Mutating a nanobody against a phage tail assembly protein

The target, a phage tail assembly protein from Hyphomicrobiales: MSEPVKVKLSTTYKLAGVETDEITIREPKVADLITVESVSNGGGNNAVLTLMIAQLSGATQPEIAQFSISDYKRCSKIVTPFLIEASADGDA

The starting binder, a nanobody: EVQLQASGGGLVQAGGSLRLSCAASRSLSSFFFFGWYRQAPGKQRELVASILSIGTTTYPDSVKGRFAISRDNAENTVYLQMNSLKPEDTAVYYCNTITSRLRSFWGQGTQVTVSS

This is the structural model for those sequences.
């Protein structure tokens, strides 16, 4: 999946200074994974999902936290495969 | 370190049901993702159900409507309810989790065999 994914939102939000009803989620780079791992130390499960959505869309975590549950779940479905692929064998 | 114990497999006739269990050695609140995978001989392992910490579930078309994943946080256990089983569902089933630190852990497999 090399092209960004556009996700239609249920309402208009202010994201990165722009009023929009759409968020664009790009494929992660190594730097994004490093950031998520470093911030997720003790940050909880929702912090991992929220941070990845923010990293890949250019929005801020507080902006993503304002999403309705349904909008958040739509975005989480997009980023979950990236998190699975990025996870490391915990027994290593 | 996380230990996962999958159980509940067995032999069942087509059209039957089974419920798989995956008991975790730590609180389920420690994990952002739980998944059930299956692997038949000579085939690639495939995801057949997942549940996120926020409750989002996902299923491939091959099992949608027949399989349901759920969890019991008090028992630290995730379940896979498999209904309307077909011979094509025959495989070793594995549970998997990913922690909030992006570490992946796997349980031992449990064999499911569906006879016609």
């Amino acid at each position: 999946m090399s092209e960004p994914v556009k996700v239609k939102l249920s309402t208009t939000y202010k994201l990165a200074g722009v009023e929009t009803d759409e968020i664009t989620i790009r494929e992660p780079k190594v730097a994004d994974l490093i950031t998520v791992e470093s911030v997720s130390n003790g940050g909880g499960n929702n912090a991992v999902l929220t941070l990845m959505i923010a990293q890949l869309s250019g929005a801020t975590q507080p902006e993503i936290a304002q999403f309705s549950i349904s909008d958040y779940k739509r975005c989480s479905k997009i980023v979950t495969p990236f998190l699975i692929e990025a996870s490391a064998d915990g027994d290593a | 370190e996380v230990q996962l114990q999958a159980s509940g497999g067995g032999l069942v006739q087509a059209g039957g049901s089974l419920r798989l269990s995956c008991a975790a050695s730590r609180s389920l609140s420690s994990f952002f993702f739980f998944g059930w995978y299956r692997q038949a001989p000579g085939k690639q392992r495939e995801l057949v159900a997942s549940i996120l910490s926020i409750g989002t579930t996902t299923y491939p078309d091959s099992v949608k409507g027949r399989f349901a994943i759920s969890r019991d946080n008090a028992e630290n256990t995730v379940y896979l309810q498999m209904n309307s089983l077909k011979p094509e569902d025959t495989a070793v089933y594995y549970c998997n989790t990913i922690t909030s630190r992006l570490r992946s852990f796997w349980g031992q497999g449990t064999q499911v065999t569906v006879s016609s």

The site is mostly helical. It includes the target's polar N45, hydrophobic L49, L83 and I84, and charged E37, K73 and K77, along with a loop from S87 to D91. Numbering runs sequentially along each chain rather than by an antibody scheme. All structures and binding outcomes here are computational estimates, and none has been measured. Each mutant is made from the best binder so far, the incumbent, and compared with it.

1. Does I54A bind more tightly than the incumbent? No, predicted binding is far weaker. In CDR2, I54 rests against the target's L49, Y72 and K73. Alanine probably cannot fill that space, and the mutant has no reliable pose.

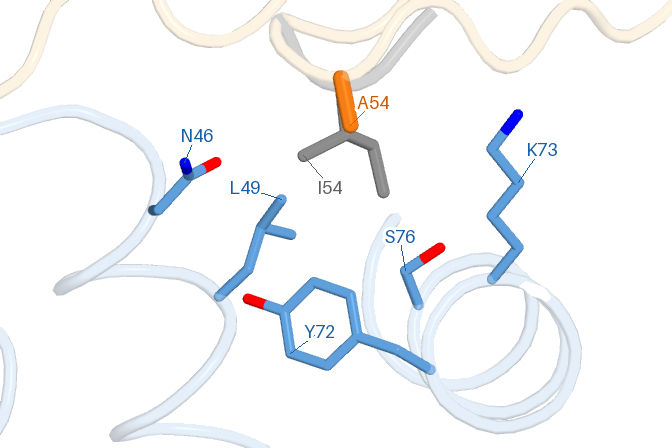
I54A overlaid on the incumbent's pose near target L49, Y72 and K73, with the old side chain gray, the new one orange and target residues blue. The close-ups each come from a single predicted structure, whose polar contacts are dashed; the text goes by what most predictions agree on, which may be fewer bonds.

2. Is S53L positive, negative or null for predicted affinity? Null, most likely. The CDR2 serine lies against target N45, whereas leucine only grazes N45 and N46. The binder's F31 and F32 also lose their backbone hydrogen bonds to N45, at little apparent cost.

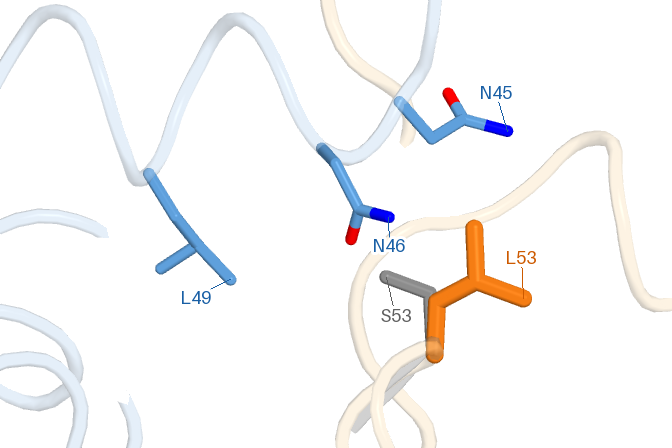
S53L beside target N45, N46 and L49.

3. Where does I98L with S100A land relative to the incumbent? Far below it, by prediction. In CDR3, I98 contacts target I84 and S87, while the backbone of S100 hydrogen-bonds to target S40. No dependable pose remains. Altered branching or the missing hydroxyl could be responsible, but the pair cannot be separated.

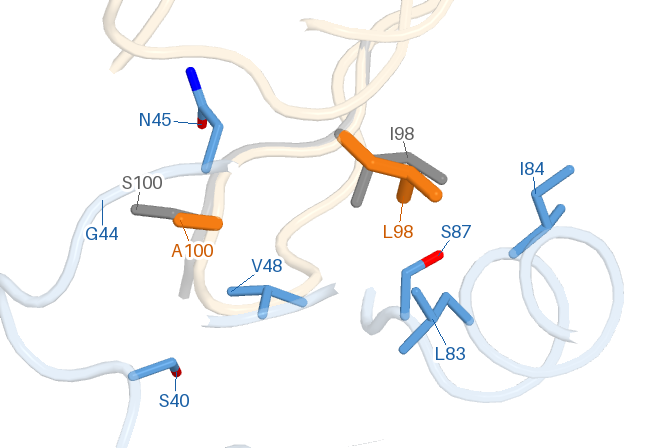
I98L and S100A overlaid on the incumbent's pose near target S40, I84 and S87.

4. Is F32V with R103K beneficial, detrimental or neutral? It is predicted to be highly detrimental. F32 in CDR1 covers target N45, L49 and L83, and R103 in CDR3 forms a salt bridge with target E37. Lysine keeps the charge, so valine's short reach is a plausible culprit, but neither mutation is isolated and the pose is uncertain.

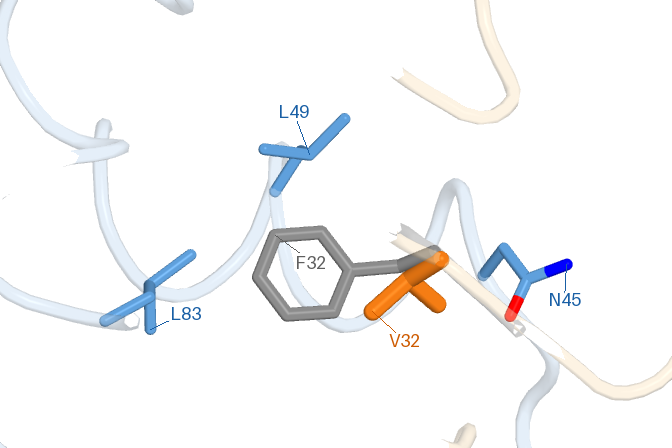
F32V overlaid on the incumbent's pose near target N45, L49 and L83.

5. Does T56L with S104N tighten binding? No, computed binding is essentially unchanged. Leucine in CDR2 leans on target K77 as threonine does. Asparagine in CDR3 keeps the backbone pairing with target A88 and G90, and adds hydrogen bonds to S87 and the A88 backbone. These may merely replace bonds to water.

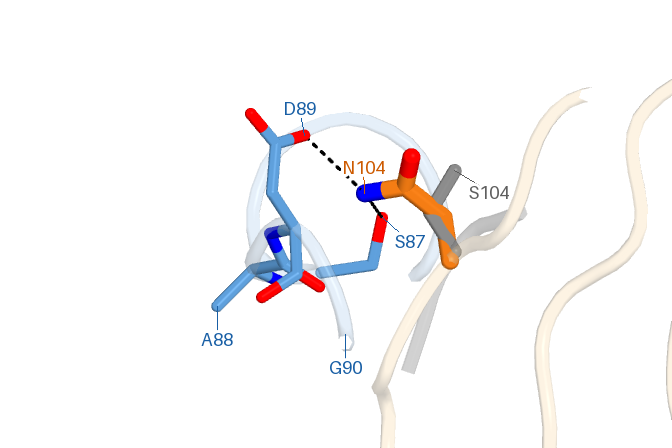
S104N beside target S87, A88, D89 and G90.

6. How does F105G rate for affinity? Strongly negative, the prediction says. At the end of CDR3, F105 lies against target G90. Glycine removes the ring and frees the backbone, either of which might explain why no convincing pose emerges.

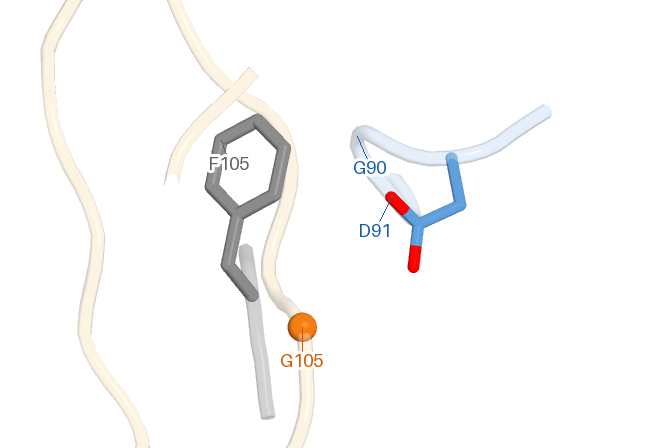
F105G overlaid on the incumbent's pose near target G90 and D91.

7. Where does S100I land? Its predicted binding falls far below the incumbent's, with no trustworthy pose. S100 bonds to target S40 through its backbone, which isoleucine could also do in principle. The bulkier, branched side chain may crowd the target or distort CDR3.

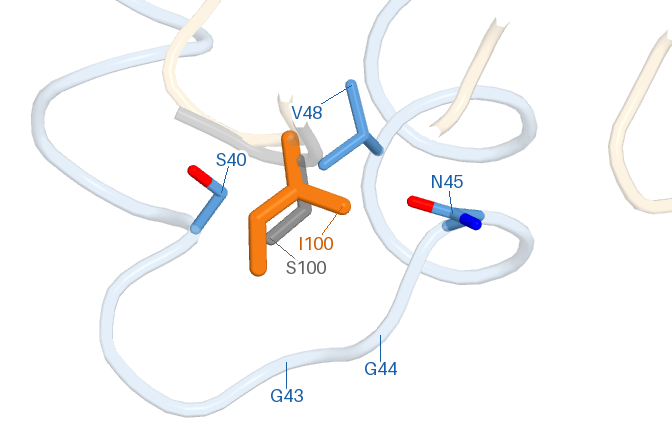
S100I beside target S40, G44, N45 and V48.

8. Which label suits S29Q with F31L? Neutral, as modelled. Both CDR1 positions keep their backbone hydrogen bonds to target N45, which suggests that their side chains matter little. Elsewhere, the binder's T56 gains a hydrogen bond to target S76, while L52 slips off target T80 and I54 off target K73.

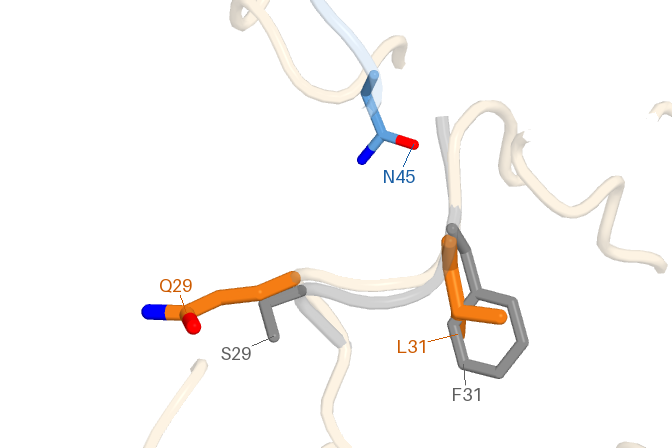
S29Q and F31L beside target N45.

9. Is F32G a tighter binder than the incumbent? No, it is expected to bind far more weakly. The ring's contacts with target N45, L49 and L83 cannot be supplied by glycine, and the complex no longer models reliably. This lone mutation suggests that the patch needs a substantial hydrophobic side chain.

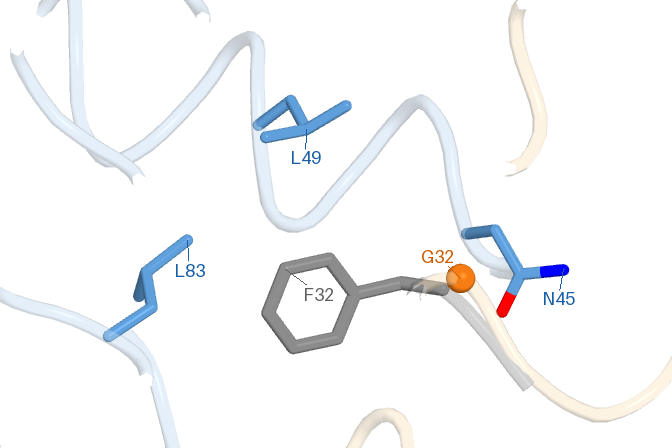
F32G overlaid on the incumbent's pose near target N45, L49 and L83.

10. Is R103H positive, negative or null? Most likely null for predicted affinity. Histidine gives up the salt bridge to target E37 and only brushes A88 and G90. The charge pair seems dispensable, perhaps because water competes for both partners.

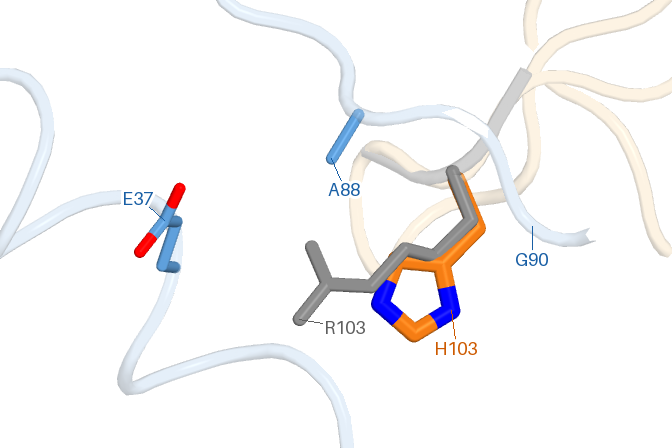
R103H beside target E37, A88 and G90.

11. Where does L28M with L102I stand against the incumbent? Below it in predicted binding, without a credible pose. L28 in CDR1 hardly reaches target N45, whereas L102 in CDR3 contacts target L83 and pairs backbones with A88. Isoleucine's branch near the backbone might disturb that fit, though methionine cannot be cleared.

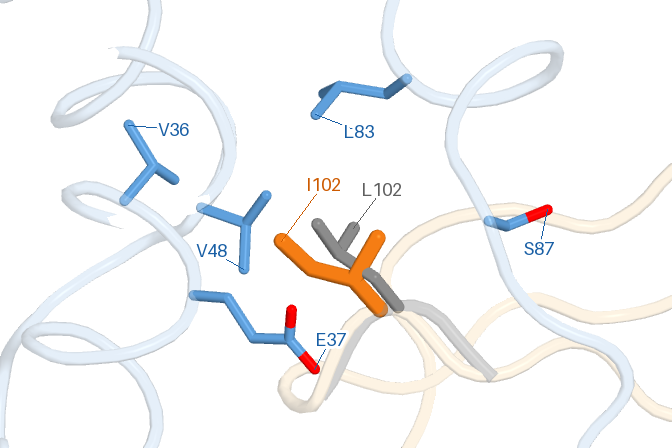
L102I beside target E37, V48, L83 and S87.

12. Is F33Q with F105S beneficial, detrimental or neutral? Severely detrimental, according to the model, and the pose is unresolved. F33 in CDR1 covers target T80 and I84, and F105 sits on target G90. Polar side chains probably replace these rings poorly. F105G shows that losing the second ring can be costly alone, so the share of F33Q is unknown.

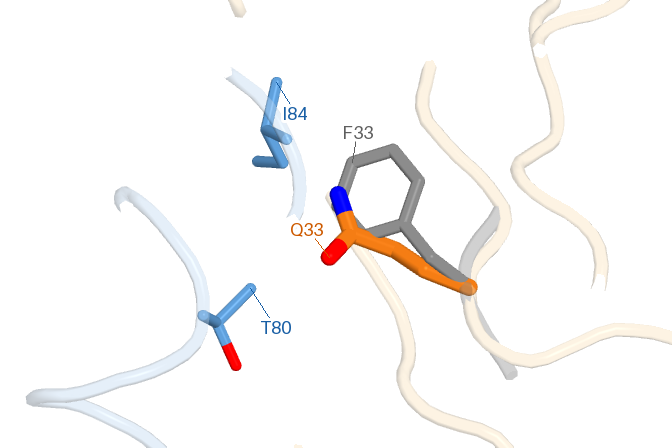
F33Q overlaid on the incumbent's pose near target T80 and I84.

13. Does F31Y strengthen binding? No, the prediction is about the same. Tyrosine keeps the backbone hydrogen bond to target N45, as leucine does in mutant 8, again suggesting that this position works through its main chain.

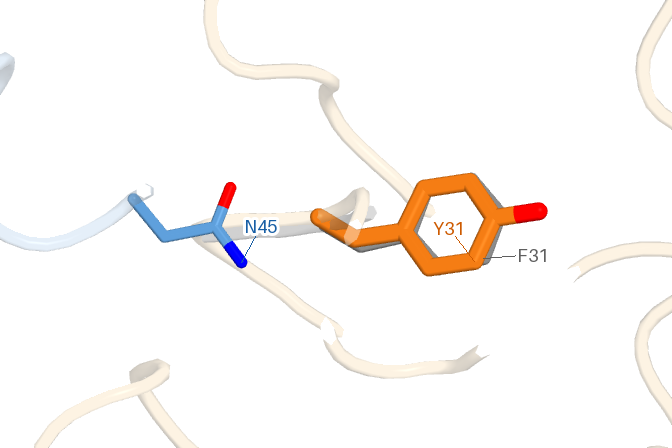
F31Y beside target N45.

14. How does S53D rate? Sharply negative for computed affinity. Serine's contact with target N45 gives way to an uncertain pose. Since the larger leucine is tolerated, the likelier problem is a charge partly buried near target N45, N46 and L49.

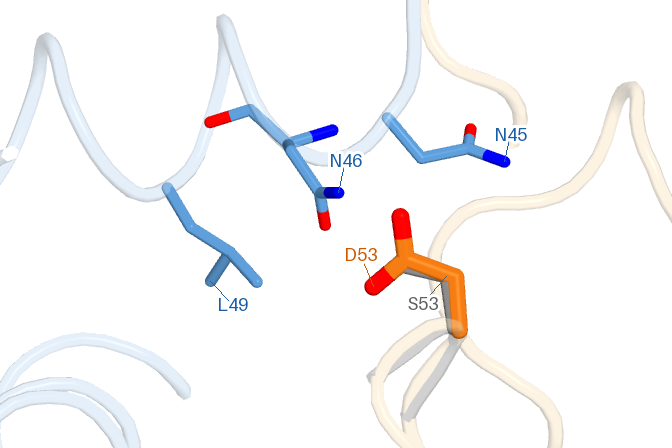
S53D overlaid on the incumbent's pose near target N45, N46 and L49.

15. Where does L52F with T56S land? Far below the incumbent, as computed, with no settled pose. These CDR2 positions contact target T80 and K77, respectively. Phenylalanine may be too bulky against the helix, or serine too small to maintain its contact.

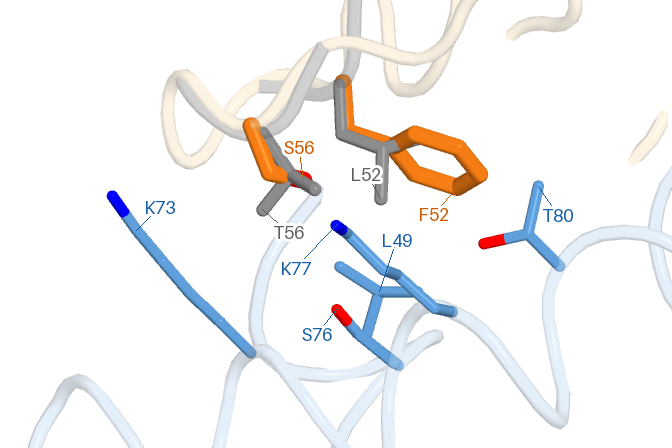
L52F and T56S overlaid on the incumbent's pose near target S76, K77 and T80.

16. Which label fits G55D? Beneficial for predicted binding, and this mutant becomes the incumbent. Neither glycine nor aspartate at this CDR2 position touches the target consistently, so contacts do not explain the gain. Aspartate might steady the loop or feel a distant attraction to target K73 and K77.

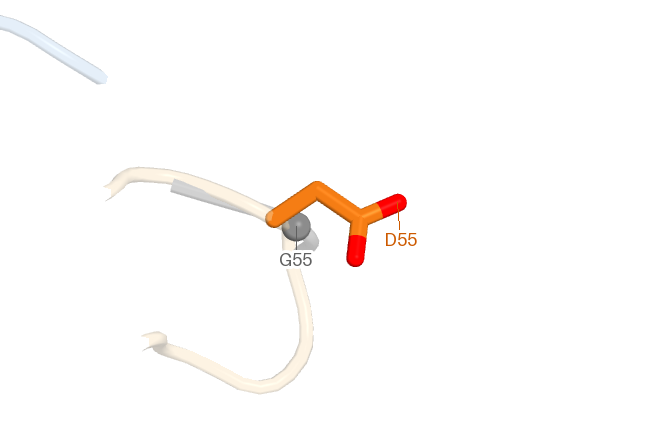
G55D, with no target residue close enough to be drawn.

17. Does adding F32L and T99S give tighter binding than the incumbent? Yes, far tighter by prediction, and both are carried forward with G55D. Leucine keeps the contacts with target N45, L49 and L83, reaches V48, and makes a backbone hydrogen bond to N45 that the G55D design lacks. Position 99 in CDR3 has no steady target contact before or after, but its neighbour S100 trades its bond to target S40 for contact with N45. Binder L52 also leaves target T80, and S53 loses a hydrogen bond to target N46. Leucine may fit the patch better, or S99 may let CDR3 resettle, so neither earns sole credit.

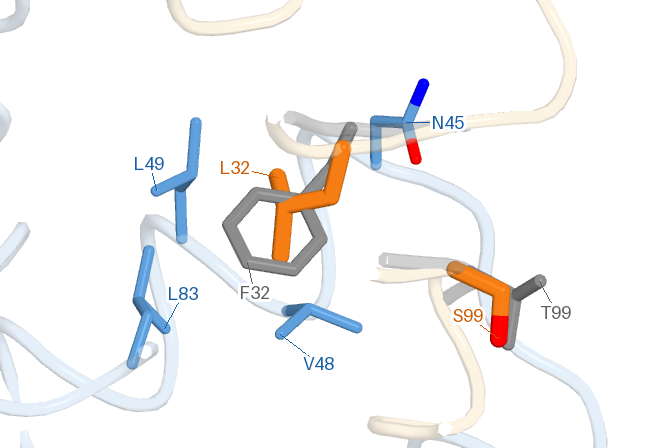
F32L and T99S beside target N45, V48, L49 and L83.

18. Is S53W positive, negative or null? Strongly negative for expected affinity. Tryptophan keeps the contact with target N45 and adds a hydrogen bond to N46. However, binder L32 loses target V48, F33 loses target T80, and L52 and I54 shift their contacts along the target helix. The large ring probably pushes the binder out of its preferred seat.

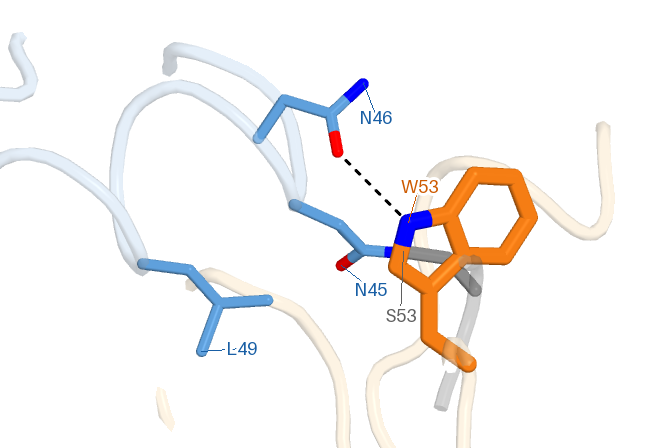
S53W beside target N45, N46 and L49.

The best design overall is mutant 17, carrying F32L, G55D and T99S. It is predicted to bind far better than the start, with moderate confidence in the modelled interface.

Its sequence: EVQLQASGGGLVQAGGSLRLSCAASRSLSSFLFFGWYRQAPGKQRELVASILSIDTTTYPDSVKGRFAISRDNAENTVYLQMNSLKPEDTAVYYCNTISSRLRSFWGQGTQVTVSS

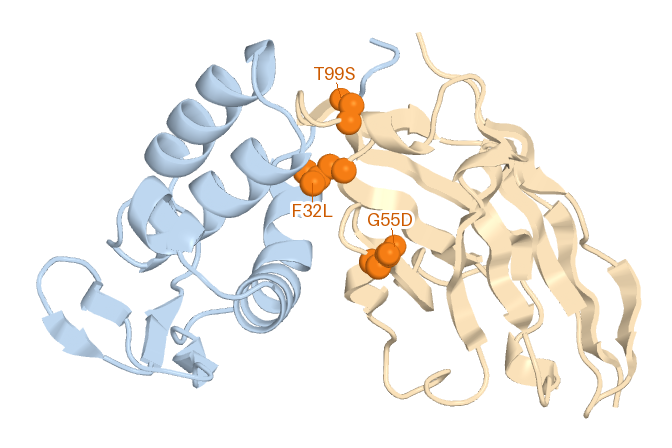
The final complex, with the target pale blue, the binder pale orange and the side chains that differ from the start as orange spheres.

The predictions favor hydrophobic side chains of the right size against this target's helices. Binder position 32 does best as leucine over target V48, L49 and L83, in combination with S99, and I54 needs its bulk against target L49, Y72 and K73. F105 is worth keeping on target G90. F33, L52, I98 and L102 also line the interface, although they are tested only in pairs. Aspartate is favored at 55 despite making no steady contact.

Backbone hydrogen bonds join binder positions 29, 31 and 32 to target N45, and 102 and 104 to the target loop. Positions 29, 31, 103 and 104 accept the side chains tried in the neutral mutants, and extra hydrogen bonds do not guarantee a predicted gain. Serine remains the safe choice at 53 and 100. The changes to avoid are stripping the side chain from 32, 54 or 105, putting aspartate or tryptophan at 53, and putting isoleucine at 100.